A methionine on a helix of the target, an acyl carrier protein from Bacillales, offers a flexible, greasy side chain amid a serine, aspartates and a lysine. The binder modelled against this patch is a nanobody of 123 residues.

Target sequence: MAYKIFKEGDWMNIEDIESKLREIMSKTVELEVSIYNVEKEKNLFSIGMDSMDCIKVIVAIENEFQIEFDDGDIVEHFESLQSISKYVVTKKNI

Starting nanobody: QVQLVESGGGLVQAGGSLRLSCAASESTSSLRGMGWFRQAPGPEREFVATIDLNDGSAYYRNSVKGRFTISRDNAKNTVYLQMNNMKPEDTAVYYCAALDAKSSLLLGLFSYWGQGTQVTVSS

This is the structural model for those sequences.
């Protein structure tokens, strides 16, 4: 556990990632409500996100965090700010 | 019910170019987006490129960025994928897909799918 060394700036806690996700989504998609007012557990598709919005956000996330989504993971993990944030943490810590 | 017909697949040498076309059976005005996915030998279909049909913006998987270009011709209800500097790892069946304005991930990422067209890149 303690042996894996991260460069400064490569490690982010889940709250920092969630905050960055809200910023990304505010610039990437148009929703019925401000993403800054959406609870982290809220299903994003229930407030108007569609599959095209999902792809746009995935591309932006990959660029921001320097990760790659596994395509098989998208449907399972891309649901809420919280589920996406947890996925990003997992991919960054690998 | 939108039908998608791919064309332009085939054999190309590494470093070569190929252009895929996807014609929709009816006006694309009711569609949110169109794009291309591919499936190499192996289990998973991979996102390649999509175009937002509202504003024309294009989105690419990193592995094809700078080599592939998606475009559209609204008058022909057709989307194109220009593939340049092709590599053996681009070998796959390429599928055209379209997203209805109303969509659900419970039914998959995209609403309509073509039959696929084989692209093979030889060394």
């Amino acid at each position: 556990m303690a042996y894996k060394i991260f460069k400064e700036g490569d490690w982010m806690n889940i709250e920092d990632i969630e905050s960055k996700l809200r910023e990304i989504m505010s610039k990437t998609v148009e929703l019925e409500v401000s993403i800054y007012n959406v609870e982290k557990e809220k299903n994003l598709f229930s407030i108007g996100m569609d599959s095209m919005d999902c792809i746009k956000v995935i591309v932006a996330i990959e660029n921001e965090f320097q990760i790659e989504f596994d395509d098989g993971d998208i449907v399972e993990h891309f649901e809420s700010l919280q589920s996406i944030s947890k996925y990003v943490v997992t991919k960054k810590n690998i | 019910q939108v039908q998608l017909v791919e064309s332009g697949g085939g054999l190309v040498q590494a470093g070569g170019s190929l252009r895929l076309s996807c014609a929709a059976s009816e006006s694309t005005s009711s569609l949110r987006g169109m794009g291309w996915f591919r499936q190499a030998p192996g289990p998973e279909r991979e996102f390649v490129a999509t175009i937002d049909l509202n504003d024309g913006s294009a989105y690419y998987r990193n592995s094809v960025k700078g080599r592939f270009t998606i475009s559209r011709d609204n008058a022909k209800n057709t989307v194109y994928l220009q593939m340049n500097n092709m590599k053996p790892e681009d070998t796959a069946v390429y599928y055209c897909a379209a997203l209805d304005a109303k969509s659900s991930l419970l039914l998959g990422l995209f609403s309509y799918w073509g039959q696929g067209t084989q692209v093979t890149v030889s060394s």

Residues are numbered sequentially along each chain, not by an antibody scheme. All structures and outcomes here come from computational prediction, and none from an assay.

That methionine is the target's Met52, and the nanobody's Arg32, Thr50, Tyr59 and Leu99 lie against it. Nearby, the framework's Phe47 and CDR3's Phe110 cover target Ile55, while framework Arg61 pairs with target Glu62 and Asp71. Each mutant is made from, and compared with, the best design so far, called the working design.

The first mutant is Arg32Tyr+Tyr59Phe. Arg32, in CDR1, forms salt bridges with target Asp50 and Asp53 and rests on Met52, close to the like charge of Lys56. Tyr59, in CDR2, covers target Met52, Lys56 and Val59. The mutant ranks far lower, and no reliable pose emerges. Tyrosine cannot replace the positive charge facing the aspartates, which may be the cause, although position 59 also loses its hydroxyl.

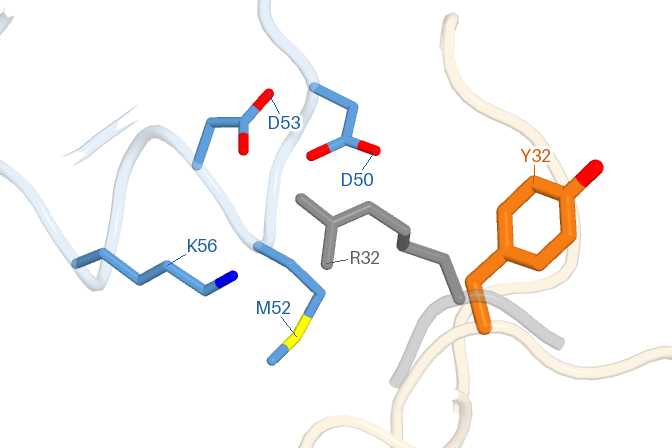
Arg32Tyr beside target Asp50, Met52, Asp53 and Lys56, with the old side chain gray, the new one orange and target residues blue. Here and below, any dashes link polar atoms that lie close in one sampled model; only those that persist from model to model count as bonds in the text.

Arg32Trp+Tyr59Phe puts a larger ring in place of the same salt-bridging arginine and repeats the change over target Val59. It is computed to be strongly unfavorable, again without a settled pose. Extra aromatic surface apparently cannot make up for the charge, but the shared Tyr59Phe remains a possible culprit.

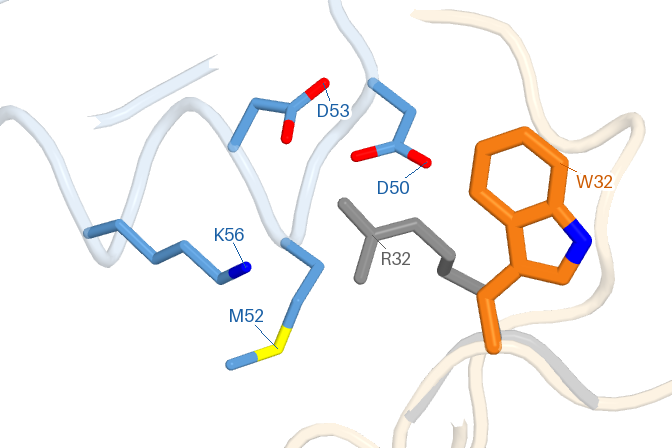
Arg32Trp, overlaid on the working design's pose, near target Asp50, Met52, Asp53 and Lys56.

In Gly33Met+Leu99Gly, the CDR1 glycine that grazes target Met52 gains a long side chain, while the CDR3 leucine lying on Ser51 and Met52 loses its own. The calculation heavily disfavors the pair and cannot place the nanobody with confidence. Crowding at 33 and a hollow at 99 are both plausible.

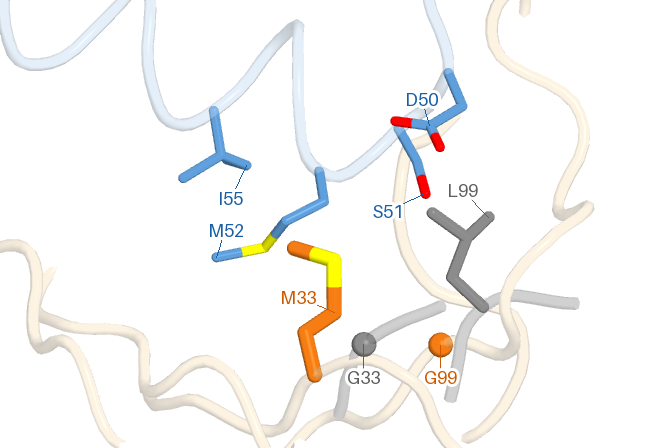
Gly33Met+Leu99Gly with target Asp50, Ser51, Met52 and Ile55.

Asp52His+Ser103Tyr alters CDR2's Asp52, which lies against target Lys56 in a salt bridge, and CDR3's Ser103, which only brushes target Asp50. The mutant is predicted to bind worse, and its position on the target is uncertain. Histidine offers the lysine no negative charge, a likely cost, though the bulky tyrosine may contribute.

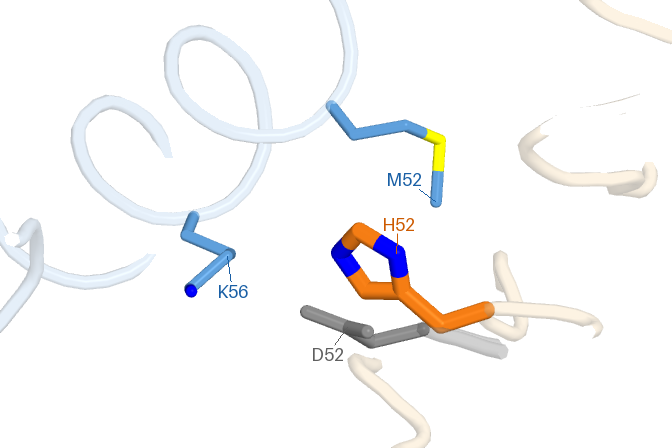
Asp52His next to target Met52 and Lys56.

Arg32Tyr+Leu99Tyr places rings at two positions flanking target Met52, replacing the arginine that pairs with the aspartates and the leucine that touches Ser51. It ranks far lower and yields no trustworthy complex. Tyr59 is intact here, so the suspicion on Arg32Tyr grows, but a tyrosine at 99 could simply be too large.

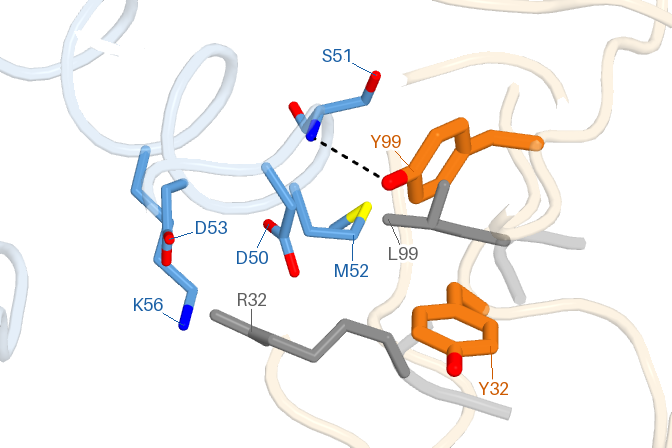
Leu99Tyr+Arg32Tyr among target Asp50, Ser51, Met52, Asp53 and Lys56.

Ile51Leu+Asp52Met changes neighbors in CDR2. Ile51 has only marginal contact with target Met52, and Asp52 is the partner of target Lys56. The result is computed to be very unfavorable, with no dependable pose. Methionine could lie along the lysine's carbon chain but cannot pair with its charge. Reshaping position 51 might also disturb the loop's support.

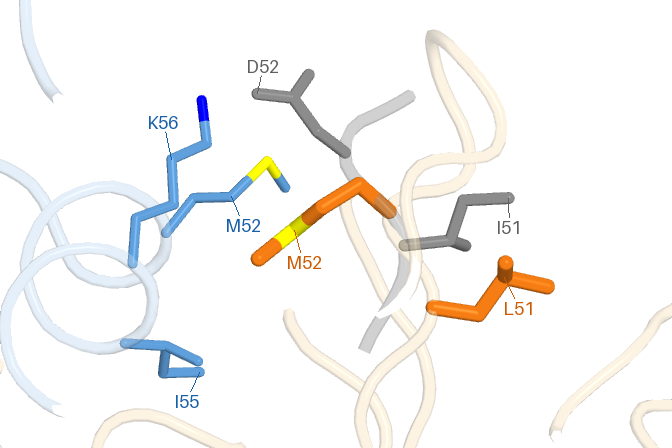
Asp52Met+Ile51Leu with target Met52, Ile55 and Lys56.

Thr50Arg+Leu109Glu introduces charges at CDR2's Thr50, which sits against target Met52, and CDR3's Leu109, which makes a backbone hydrogen bond to target Ser51. This mutant is predicted to bind much worse, and its docking is unresolved. A long, charged arginine probably suits the methionine poorly, and glutamate may be unwelcome on an already acidic surface.

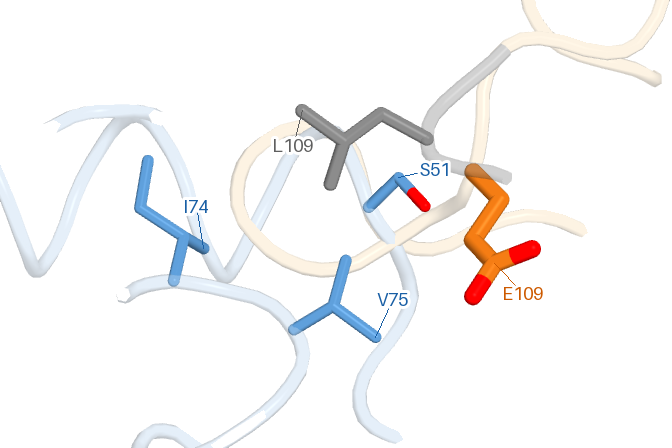
Leu109Glu, superposed on the working design's pose, with target Ser51, Ile74 and Val75.

Asp52Asn+Ser103Leu turns the nanobody's partner for target Lys56 into an amide, and makes the serine at the edge of target Asp50 hydrophobic. The calculation strongly disfavors it and finds no convincing pose. Asparagine keeps roughly the shape of aspartate, so charge may be what matters at 52, provided the leucine is not responsible.

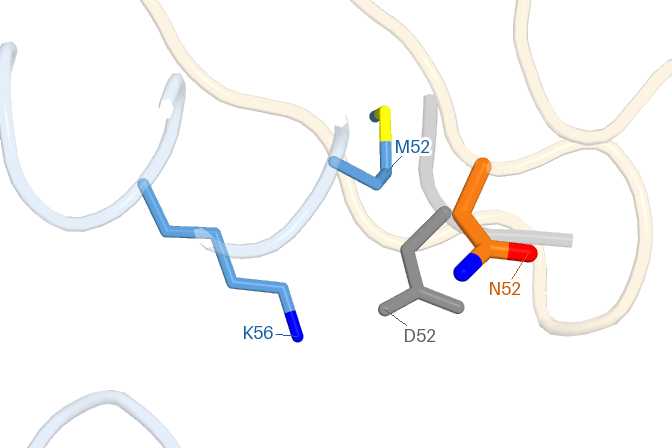
Asp52Asn facing target Met52 and Lys56.

Gly33Asn+Leu99Val revisits the nanobody's glycine at the fringe of target Met52 and its leucine on Ser51 and Met52. It ranks far below the working design, with no firm placement. Valine has less reach than leucine, and asparagine needs room that glycine does not. Either could spoil the fit around the methionine.

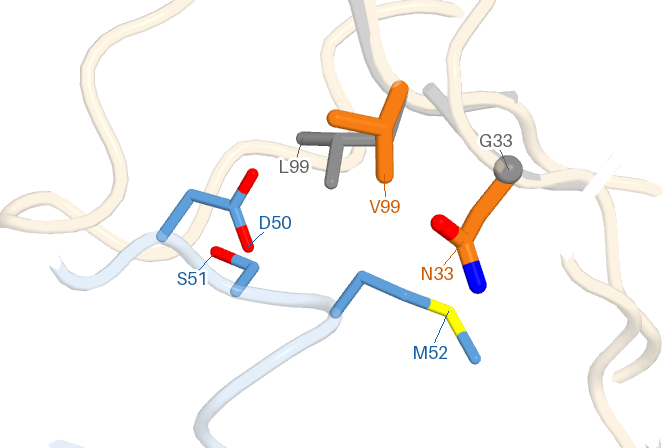
Leu99Val+Gly33Asn, laid over the working design's pose, with target Asp50, Ser51 and Met52.

Thr50Ile+Ser103Ala replaces the nanobody's threonine on target Met52 and the serine that skims target Asp50. The ranking is essentially unchanged, and the mutations are not kept. Ile50 still lies on Met52, while Ala103 has no lasting contact. Isoleucine is branched like threonine and suits a nonpolar neighbor, which may explain why it is tolerated where arginine appears not to be. The hydroxyl at 103 seems dispensable.

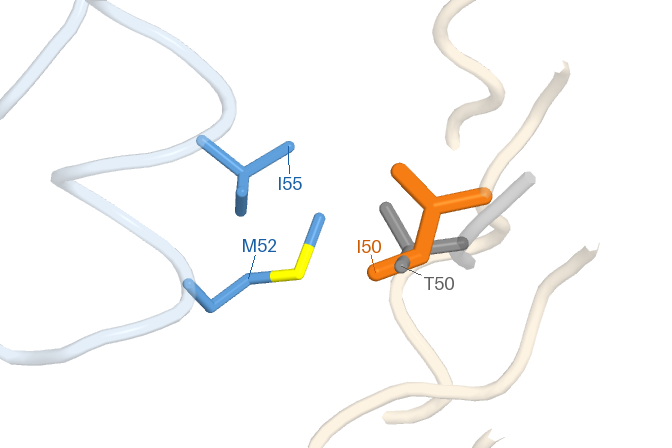
Thr50Ile beside target Met52 and Ile55.

Asp52Gly+Leu99Met removes the nanobody side chain paired with target Lys56 and exchanges the leucine on Ser51 and Met52 for a more flexible residue. The mutant is computed to be unfavorable. Met99 keeps the leucine's contacts, but Gly52 merely grazes target Met52. In CDR3, Leu105 gains contact with target Phe78 and Leu109 with Ser51, while Phe110 leaves Ile55. The missing salt bridge is a likely cost that the new packing does not repay.

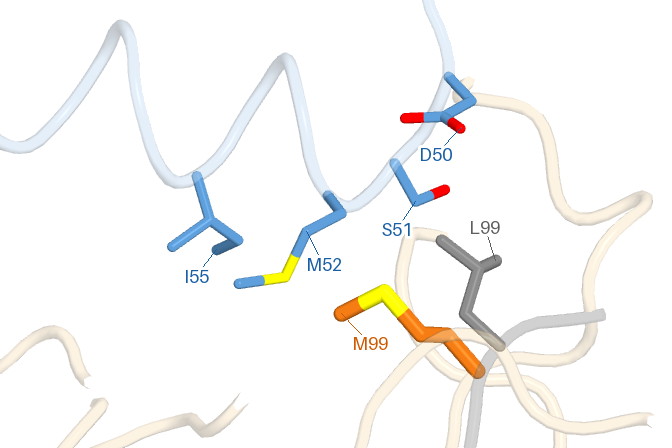
Leu99Met with target Asp50, Ser51, Met52 and Ile55.

Arg32Lys+Tyr59Lys puts lysine in place of both the arginine facing the target's aspartates and the tyrosine spanning its Met52, Lys56 and Val59. Predicted binding is much worse, and no clear pose forms. Keeping a positive charge at 32 is not enough in this pair. Lysine may miss arginine's broad hydrogen bonding, and at 59 it trades a flat ring for a charge that could repel target Lys56.

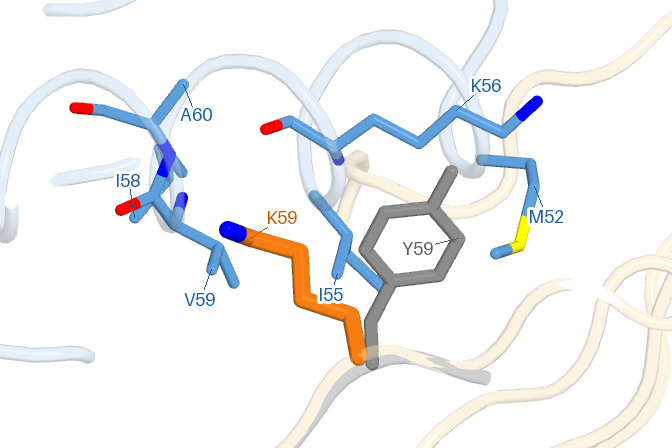
Tyr59Lys, set onto the working design's pose, with target Met52, Ile55, Lys56, Ile58, Val59 and Ala60.

Gly33Ser+Leu99Pro adds a small side chain where the nanobody just reaches target Met52, and substitutes proline for the leucine on Ser51 and Met52. The pair is heavily disfavored by the calculation, leaving the pose undetermined. Proline could distort the base of CDR3 as well as shorten its reach. Because Gly33 changes only together with Leu99, its own tolerance is unknown.

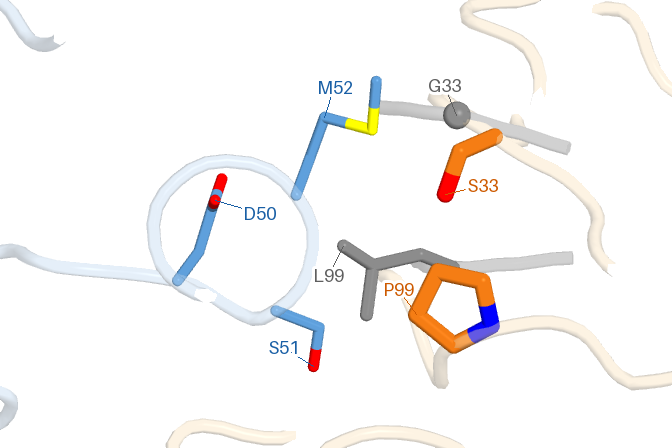
Leu99Pro+Gly33Ser near target Asp50, Ser51 and Met52.

Leu106Gly+Leu109Gln replaces two CDR3 leucines. Leu106 has no persistent target contact, and Leu109 makes its backbone hydrogen bond to target Ser51. The mutant ranks higher and becomes the working design. Gln109 preserves that bond, and Gly106 adds a backbone bond to the same serine. The nanobody's Leu99 now reaches target Asp50 and its Phe110 reaches Met52, although Tyr59 slips off Met52 and framework Glu46 approaches the like charge of target Asp71. Glycine may let the loop turn more closely around Ser51, and neutral glutamine may suit 109 better than glutamate, but neither mutation is tested alone.

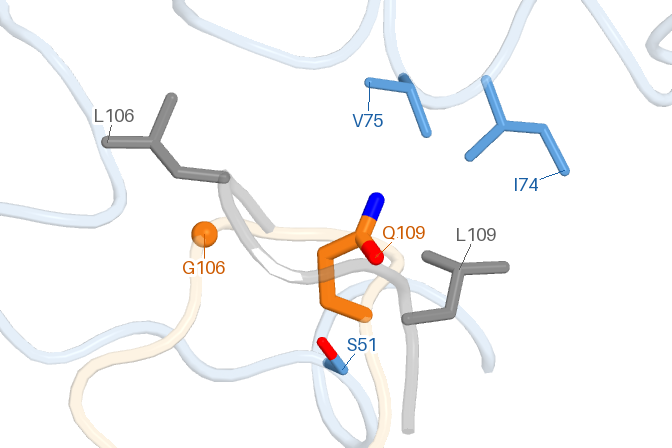
Leu109Gln+Leu106Gly with target Ser51, Ile74 and Val75.

Ser57Gly+Ser111Asp, made on this new background, changes a serine in CDR2 and another in CDR3, neither in steady contact with the target. It is predicted to bind better and is carried forward. The new residues make no steady contact either. Elsewhere, the nanobody's Tyr59 returns to target Met52, Phe110 leaves it, and Glu46 is no longer close to target Asp71. These contacts do not clearly explain the gain, which may come indirectly from loop shape.

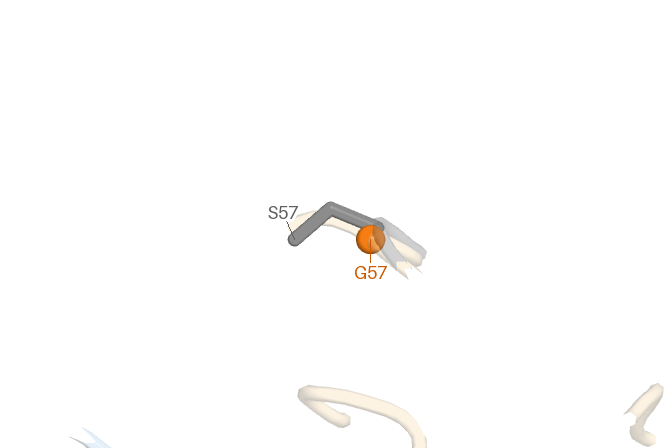
Ser57Gly, with no target residue near enough to be drawn.

Arg32Leu+Asp52Asn neutralizes two nanobody charges. In the working design, Arg32 pairs with target Asp50 and Asp53 and lies on Asp50 and Met52, while Asp52 pairs with Lys56 and also touches Met52. The mutant is computed to be strongly unfavorable and is set aside. Leu32 only skims target Asp50 and Met52, and Asn52 hardly reaches Met52. The salt bridges at both positions vanish, Tyr59 loses target Met52, and Phe110 loses Ile55. The charge pairs probably help hold the surrounding nonpolar contacts in register.

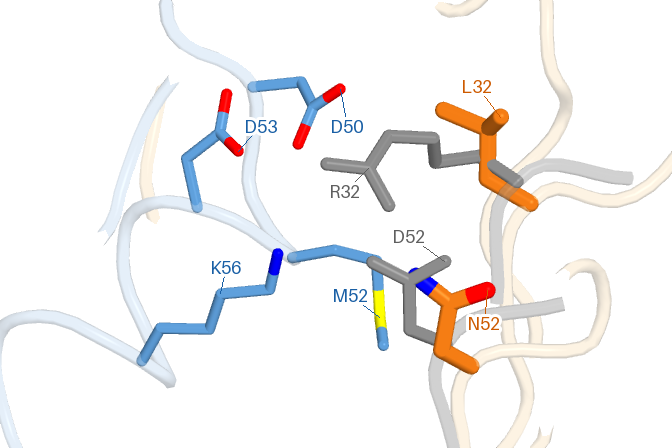
Arg32Leu+Asp52Asn with target Asp50, Met52, Asp53 and Lys56.

The best design overall is therefore Ser57Gly+Leu106Gly+Leu109Gln+Ser111Asp. It ranks far above the starting nanobody, with moderate confidence in its predicted interface.

Final nanobody: QVQLVESGGGLVQAGGSLRLSCAASESTSSLRGMGWFRQAPGPEREFVATIDLNDGGAYYRNSVKGRFTISRDNAKNTVYLQMNNMKPEDTAVYYCAALDAKSSLGLGQFDYWGQGTQVTVSS

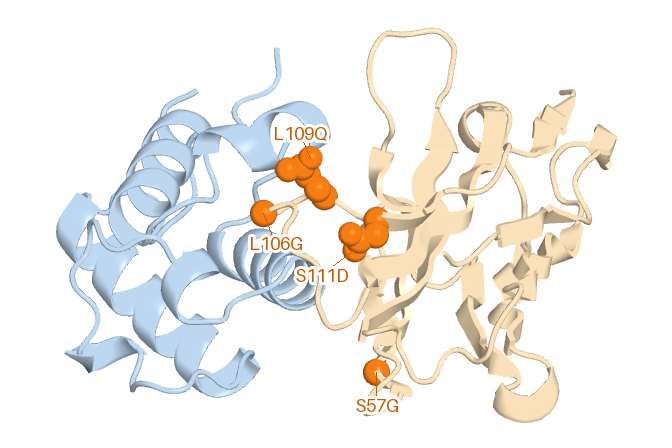
The whole final complex, with the target pale blue, the nanobody pale orange and side chains that differ from the start as orange spheres.

In this model, the nanobody's Gly106, Gly108 and Gln109 all make backbone hydrogen bonds to target Ser51, and Leu107 settles against target Leu44, Phe45, Met49, Asp50 and Phe78. The nanobody's Asp55 joins Asp52 in pairing with target Lys56. Framework Arg61 pairs with target Glu68 and Asp71, although Glu46 sits near the like charge of Glu68.

For this target, the predictions favor a close, largely nonpolar fit around Met52 and Ile55, bordered by complementary charges. On the binder, that means threonine or isoleucine at 50, a leucine-sized side chain at 99, and the existing aromatic residues at 47, 59 and 110. It also means arginine at 32 for the target's Asp50 and Asp53, aspartate at 52 for its Lys56, and a CDR3 whose backbone can reach Ser51, as it does with glycine at 106 and glutamine at 109.

The calculations disfavor mutants that replace Arg32 or Asp52, bring new positive charge to 50 or 59, or alter Gly33 while shrinking Leu99. Since every mutant carries two mutations, these preferences for individual positions remain inferences.